# A minibinder at the surface of cobalamin adenosyltransferase

The starting design is a 94-residue helical minibinder that rests its first and fourth helices against a cobalamin adenosyltransferase from Pseudomonadota. All structures and outcomes here are computed by a model, not measured.

Target: MDNNQQFTLVQPSFSLTEQASLSLLQAAVNKASGLGIKATVSVVDASGRQLAFLKMAGSFLVSSELSQKKAITAAGMGLNTVDLENVLASAPARVLDGLNQAGDFTVIGGGVPLYWEGVLVGGIGVSGGSEDEDIECALSAAEVLTS

Starting design: SSIALRLLRVFRDNLIQNSNVDPEVIEEAFEDVEEVIEKTEGSSSEERVEEIASALRRLRARLPRPINGLQFRSFARLLLLVAAAEAAAAAASS

Predicted structure:
Amino acid sequence: MDNNQQFTLVQPSFSLTEQASLSLLQAAVNKASGLGIKATVSVVDASGRQLAFLKMAGSFLVSSELSQKKAITAAGMGLNTVDLENVLASAPARVLDGLNQAGDFTVIGGGVPLYWEGVLVGGIGVSGGSEDEDIECALSAAEVLTS
Amino acid sequence: SSIALRLLRVFRDNLIQNSNVDPEVIEEAFEDVEEVIEKTEGSSSEERVEEIASALRRLRARLPRPINGLQFRSFARLLLLVAAAEAAAAAASS
């Protein structure tokens, strides 16, 4: 039977395993600890659905929702959230207000997409330090999939 | 250049960097939408959204799986919001 018929209606896809999710969380926490910060880490699949979540003891309450928004935005766009922030940095206030009212996303850095061999498989979001520290944690964790 | 055009180019460059698709295929597919974004800079929000949405549908048809899936749809929605907001901001300034 021709495999093209099978892939016309359904086809295999890559999904992060629970072992991958745990490794991603651990790598982010290890980096946060090395930086001396208390972070909250969210891992989502390519559709933005939660796969894993870890809040380090002492991290801020607001970091939970923000880490998830960062992960979802990165997974949905396939882009680092800081790259979206950089494009929108020069936007007039009216443009930014329209975007904030129109959708539930964040352009605050610390969201990083997760790729496996050129395929978007999810996103990771880190909150709790400075923006640069959150970015560093998320990027370091994402290396689990490329090293 | 407009914010919408810079956003489109960031997305294009990300697909080139992170997908397995030939960069030339991606660059050629994006030329149409770039031209439409530039041509509609003076248009009303409604007209601009309609023209860019049509161009995005043509772009999606030229892109292979998986990059024409959910990632593309999320991007397309954001681009249309930015383009509409830019047009509205320009109208409010005049």

The binder's first helix runs past the target's Ala91, Ser90, Val87, Leu79 and Tyr115. Its fourth helix lies over the target's Gly76, Met77, Val95 and Leu99. Each trial makes substitutions in the running best and is compared with it.

## The two contact helices and the loops

The binder's Val10 rests on the target's Leu79 and Val87, while its Ala88 has no steady partner. Is threonine in place of Val10, with glutamate in place of Ala88, harmful or helpful to predicted binding?

Helpful, apparently, and this becomes the running best. Threonine, branched like valine, keeps the same contacts, and the glutamate forms a salt bridge with the target's Arg94. That charge pair is the likelier cause, though neither substitution is tried alone.

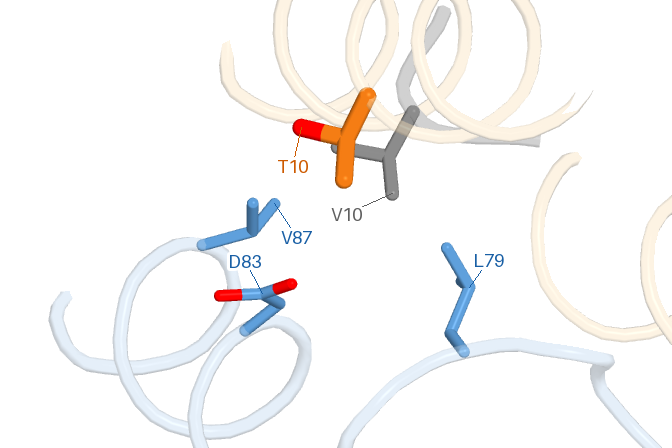
Threonine in place of Val10 near the target's Leu79, Asp83 and Val87, with the old side chain gray, the new one orange and target residues blue. Here and below, any dashes link polar atoms that lie close in one sampled model; some don't hold up in repeat predictions, and the text doesn't count them.

In the binder's loops, Ser19 grazes the target's Gly118 and Pro64 makes no lasting contact. Do asparagine in place of Ser19 and glycine in place of Pro64 tend to improve or spoil modelled binding?

They tend to spoil it and are dropped. Contacts at both positions are unchanged. Despite some new packing elsewhere, the binder's Asn20 and Gln71 lose hydrogen bonds to the target's backbone. Trading rigid proline for flexible glycine may loosen the loop.

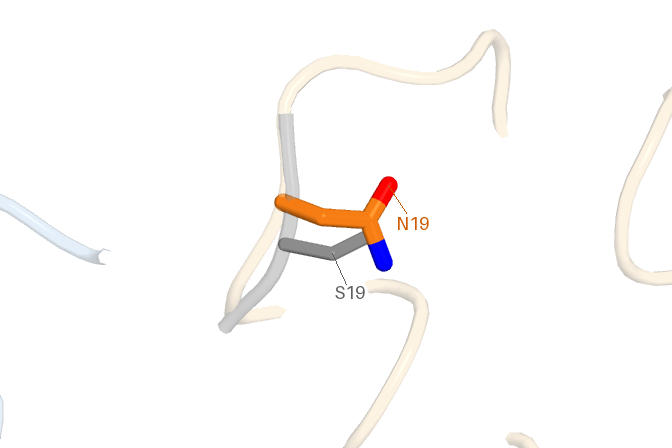
Asparagine in place of Ser19, with the old binder laid onto the new pose and no target residue close enough to draw.

The binder's Leu63, also in a loop, has no steady target contact. With methionine in place of Leu63, is predicted binding increased, decreased or unchanged?

Greatly decreased, so leucine stays. Methionine makes no contact either, and the mixed gains and losses elsewhere do not explain so large a drop. Leucine may support the binder's own fold.

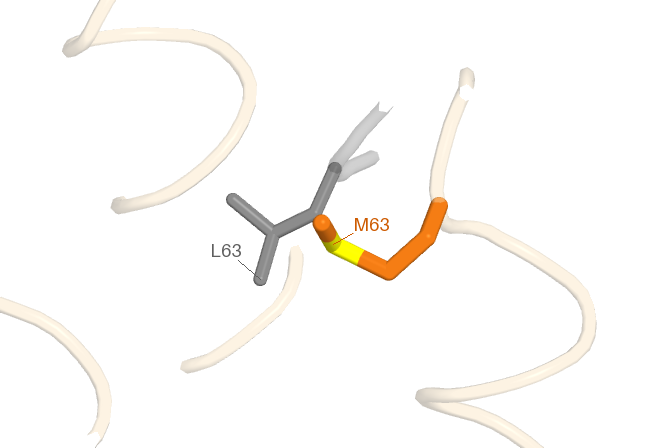
Methionine in place of Leu63, with no target residue close enough to draw.

At the start of the fourth helix, the binder's Leu70 just brushes the target's Ala46, Ser47 and Gly76. Is phenylalanine in place of Leu70 harmful or helpful in the model?

Helpful, apparently, and it is carried forward. The ring settles against the target's Ser47, Gly48, Ala75 and Gly76, although the binder's Gln71 lets go of the target's Met77. Such small residues leave backbone exposed, which a broad ring probably covers better than leucine can.

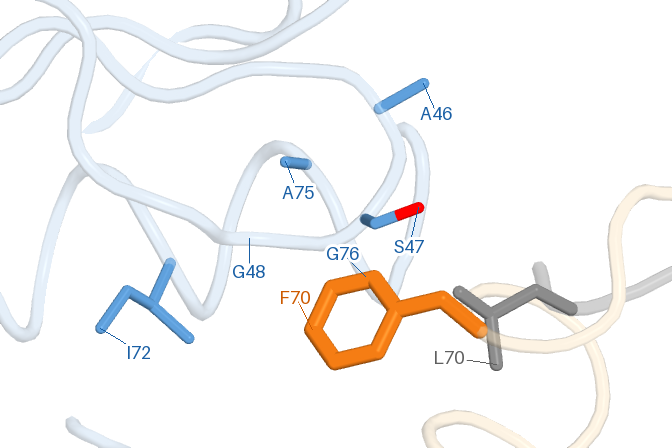
Phenylalanine in place of Leu70 beside the target's Ala46, Ser47, Gly48, Ile72, Ala75 and Gly76.

## Around the target's Val87 and Arg94

The binder's Arg6 hydrogen-bonds to the target's Ser90, Phe11 grazes the target's Met77, and Leu81 lies on the target's Gly98 and Leu99. Would phenylalanine in place of Arg6, tyrosine in place of Phe11 and valine in place of Leu81 improve or spoil predicted binding?

They spoil it badly and are discarded. The new phenylalanine meets the target's Val87 but cannot make the hydrogen bond, tyrosine finds no steady partner, and the shorter valine keeps only the target's Leu99. Any of these losses could contribute.

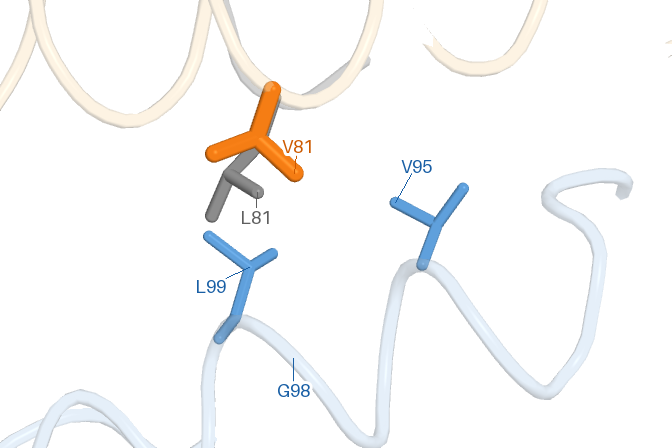
Valine in place of Leu81 near the target's Val95, Gly98 and Leu99.

The binder's Ser44 has no steady target contact, and its Ala89 skims the target's Pro92. Does predicted binding rise, fall or hold with threonine in place of Ser44 and glutamate in place of Ala89?

It holds about level, and the running best stands. Threonine makes no contact, while glutamate leans on the target's Pro92 and pairs with its Arg94. The binder's Glu88 already serves that arginine, so a second acid may add little.

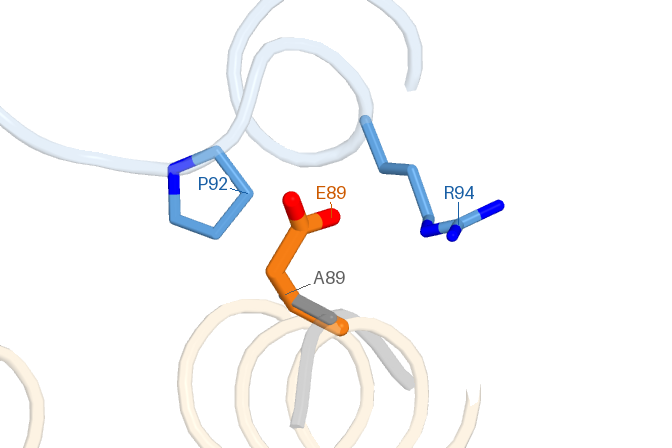
Glutamate in place of Ala89 beside the target's Pro92 and Arg94.

The binder's Leu7 sits on the target's Val87, Arg77 brushes the target's Ala102 and Phe105, and Glu88 pairs with the target's Arg94. Are methionine in place of Leu7, threonine in place of Arg77 and aspartate in place of Glu88 harmful or helpful?

Very harmful, by prediction, and none is kept. Methionine and aspartate retain the old partners, salt bridge included, but threonine loses touch and the binder's Ala85 leaves the target's Pro92. These modest changes do not clearly account for the size of the drop.

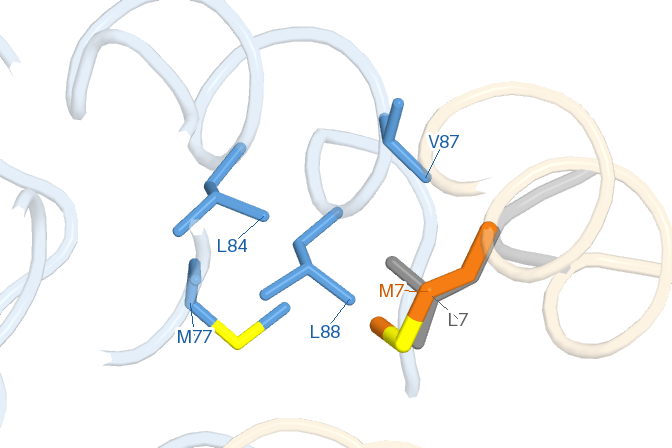
Methionine in place of Leu7 near the target's Met77, Leu84, Val87 and Leu88.

Leu7 still meets the target's Val87, while the binder's Ser74 lies against the target's Gly76 and Phe105, and Ala89 skims the target's Pro92. Do phenylalanine in place of Leu7, glycine in place of Ser74 and glycine in place of Ala89 improve or spoil modelled binding?

They spoil it severely and are dropped. The model cannot place this binder with confidence, so no new contacts can be trusted. The ring may crowd the interface, or the glycines may destabilize the fourth helix.

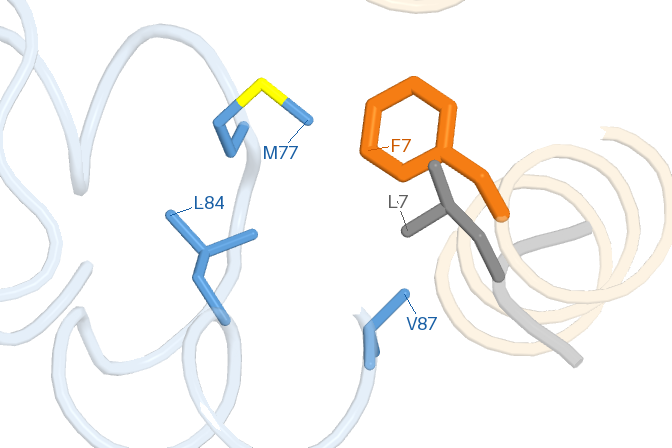
Phenylalanine in place of Leu7, drawn with the target's Met77, Leu84 and Val87.

## Beside the target's Gly76 and Met77

The binder's Phe70 covers the target's Ser47, Gly48, Ala75 and Gly76, and Leu81 meets the target's Gly98 and Leu99. With methionine in place of Phe70 and lysine in place of Leu81, is predicted binding increased, decreased or unchanged?

Decreased, so both are set aside. Methionine keeps only the target's Ser47, and lysine hardly reaches its Leu99. The binder's Leu78 and Val82 also lose hydrophobic contacts, though Gln71 regains its hydrogen bond. A charge may be unwelcome on the nonpolar surface facing position 81.

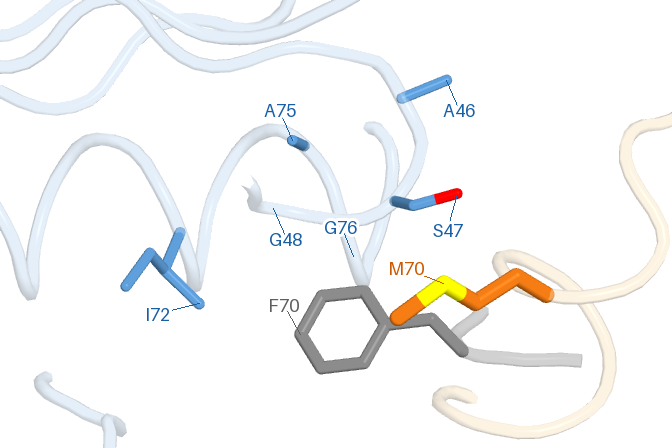
Methionine in place of Phe70 beside the target's Ala46, Ser47, Gly48, Ile72, Ala75 and Gly76.

The binder's Arg6, Gln71 and Phe75 engage the target's Ser90, Leu120 and Met77, respectively. Are valine in place of Arg6, tyrosine in place of Gln71 and isoleucine in place of Phe75 harmful or helpful to predicted binding?

Harmful, apparently, and the running best stays. Tyrosine adds contact with the target's Met77 and Gly78, and isoleucine holds on to that methionine. Valine gives up the hydrogen bond and only grazes the target's Val87, a plausible but unisolated cause.

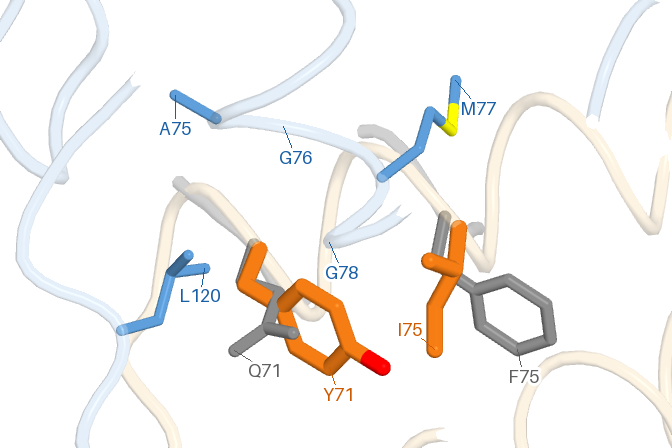
Tyrosine in place of Gln71 and isoleucine in place of Phe75, with the target's Ala75, Gly76, Met77, Gly78 and Leu120.

The binder's Asn14 touches the target's Leu79 and hydrogen-bonds to its Tyr115 and Gly78 backbone, while the binder's Gly69 has no steady partner. Do glycine in place of Asn14 and alanine in place of Gly69 improve or spoil modelled binding?

They seem to do neither and are not kept. Glycine loses the hydrogen bonds, and alanine adds no contact. Those bonds may be worth little, or alanine's preference for helices may offset their loss.

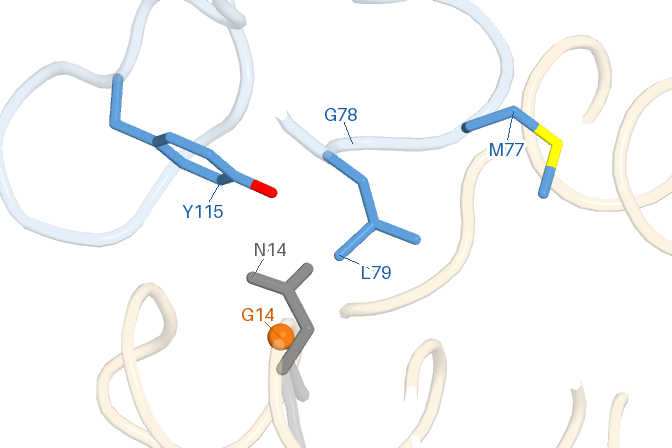
Glycine in place of Asn14 near the target's Met77, Gly78, Leu79 and Tyr115.

The binder's Phe70 still spans the target's Ser47, Gly48, Ala75 and Gly76. Does predicted binding rise, fall or hold with arginine in place of Phe70?

It holds about level, and phenylalanine stays. Arginine keeps only the target's Ser47, but the binder's Asn68 reaches the target's Leu120, and Gln71 again bonds to the target's Met77 backbone. These gains may together compensate for the ring.

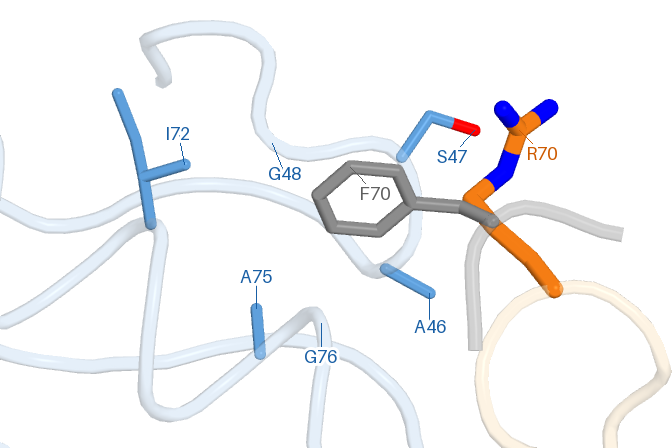
Arginine in place of Phe70 beside the target's Ala46, Ser47, Gly48, Ile72, Ala75 and Gly76.

## The ends and edges of the interface

The binder's Ile3 rests on the target's Ala91, Arg65 has no steady contact at this stage, and Ala89 skims the target's Pro92. Are valine in place of Ile3, aspartate in place of Arg65 and glutamate in place of Ala89 harmful or helpful in the model?

Helpful, apparently, and all three enter the running best. Valine meets the target's Ser90 as well as Ala91, glutamate lies on the target's Pro92, and aspartate has no partner. The same glutamate brought no clear gain in its earlier pairing, so a closer fit at position 3 or the changed charge at 65 may matter more.

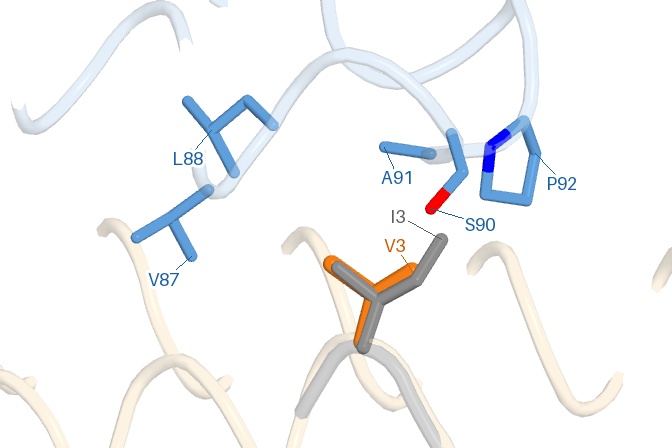
Valine in place of Ile3 near the target's Val87, Leu88, Ser90, Ala91 and Pro92.

The binder's Phe70 now also covers the target's Ala46, while Arg77 and Glu88 form salt bridges with the target's Asp104 and Arg94, respectively. Would tyrosine in place of Phe70, methionine in place of Arg77 and lysine in place of Glu88 improve or spoil predicted binding?

They spoil it and are dropped. Tyrosine keeps most of the ring's contacts, and methionine finds the target's Leu99 and Phe105. However, both salt bridges vanish and lysine puts a positive charge beside the target's Arg94, so electrostatics is the likely cost.

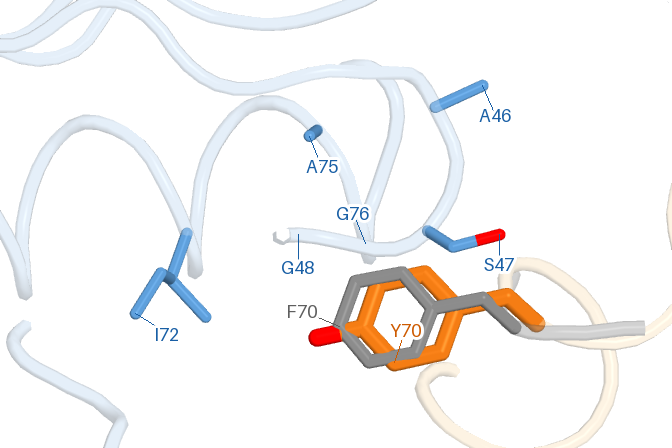
Tyrosine in place of Phe70 beside the target's Ala46, Ser47, Gly48, Ile72, Ala75 and Gly76.

The binder's Leu8 and Ala61 have no steady partners, and Ala85 touches the target's Pro92 and Arg94. With alanine in place of Leu8, arginine in place of Ala61 and glycine in place of Ala85, is predicted binding increased, decreased or unchanged?

Roughly unchanged, and none is kept. Positions 8 and 61 remain out of contact, and glycine only brushes the target's Arg94 and Val95. The binder's Glu89 takes over the salt bridge from Glu88, which may cushion the change.

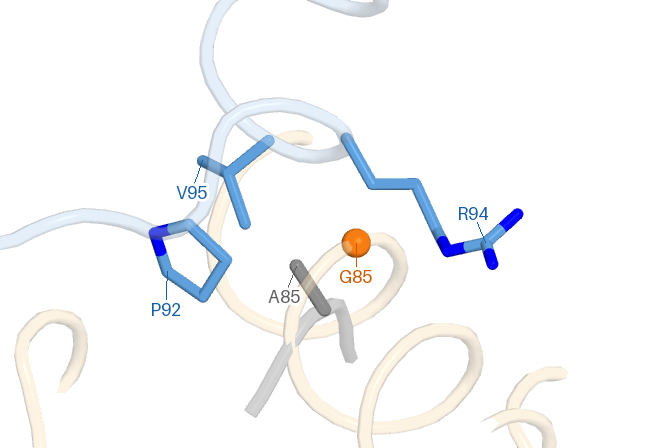
Glycine in place of Ala85 near the target's Pro92, Arg94 and Val95.

In this running best, the binder's Phe70 covers the target's Ala46, Ser47, Gly48, Ala75 and Gly76. Is arginine in place of Phe70 harmful or helpful to predicted binding here?

Neither, apparently, so phenylalanine remains. Arginine again keeps just the target's Ser47, and the binder's Asn68 and Gln71 make the same gains as before. The trade seems to balance even though the binder's Phe11 and Phe75 leave the target's Met77.

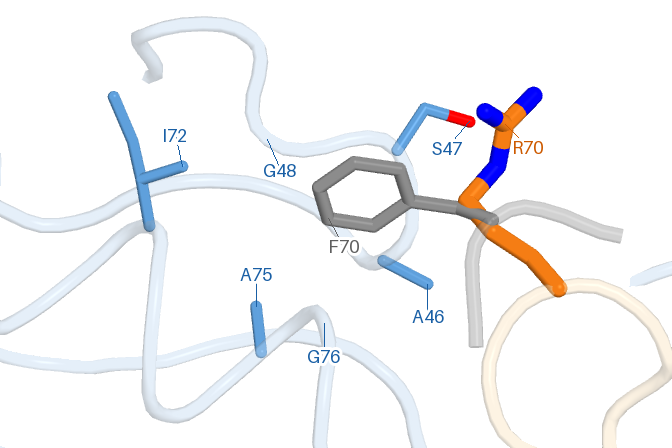
Arginine in place of Phe70, drawn with the target's Ala46, Ser47, Gly48, Ile72, Ala75 and Gly76.

The binder's Val25, in the second helix, has no steady target contact. Does glutamate in place of Val25 improve or spoil modelled binding?

It seems to do neither, and valine stays. Glutamate also makes no contact, and the target's Phe105 merely exchanges the binder's Leu78 for Ser74. This position probably lies too far away to matter much.

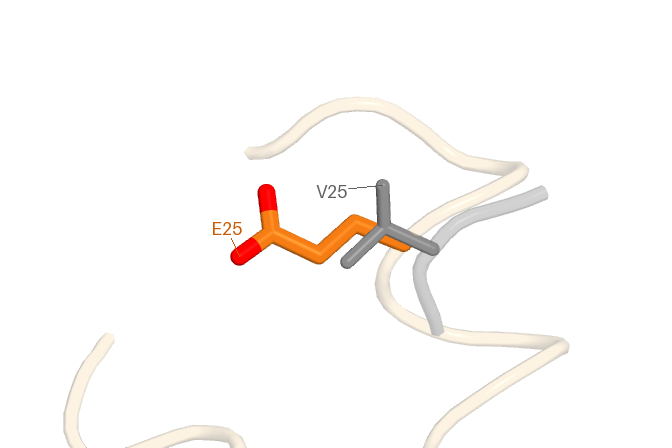
Glutamate in place of Val25, with no target residue close enough to draw.

## The whole interface

The overall best carries valine in place of Ile3, threonine in place of Val10, aspartate in place of Arg65, phenylalanine in place of Leu70, and glutamate in place of both Ala88 and Ala89. Its predicted binding is far better than the starting design's, and its interface is modelled with confidence.

Final design: SSVALRLLRTFRDNLIQNSNVDPEVIEEAFEDVEEVIEKTEGSSSEERVEEIASALRRLRARLPDPINGFQFRSFARLLLLVAAAEAEEAAASS

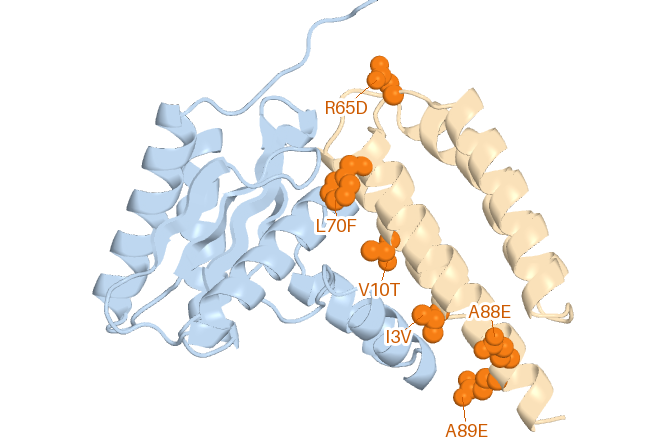
The final complex, with the target pale blue, the binder pale orange and side chains that differ from the start as orange spheres.

On the binder's first helix, the predictions favor compact side chains at 3 and 10, leucine at 7 against the target's Val87, and arginine at 6 for the target's Ser90. The hydrogen bonds from the binder's Asn14 look less essential.

On the fourth helix, they favor phenylalanine over leucine at 70, facing the target's small residues, though arginine does about as well. The binder's Phe75, Leu78, Leu81 and Val82 supply a nonpolar face for the target's Met77, Val95 and Leu99. Opposite charges complete it, with the binder's Arg77 facing the target's Asp104 and an acid at 88 or 89 facing the target's Arg94.

The predictions disfavor methionine at 63, even though that position makes no steady contact. More tentatively, since these substitutions come in groups, they argue against replacing the binder's Arg6, Leu7, Pro64 or Arg77, shortening or charging its Leu81, adding glycines at both 74 and 89, or putting a positive charge beside the target's Arg94.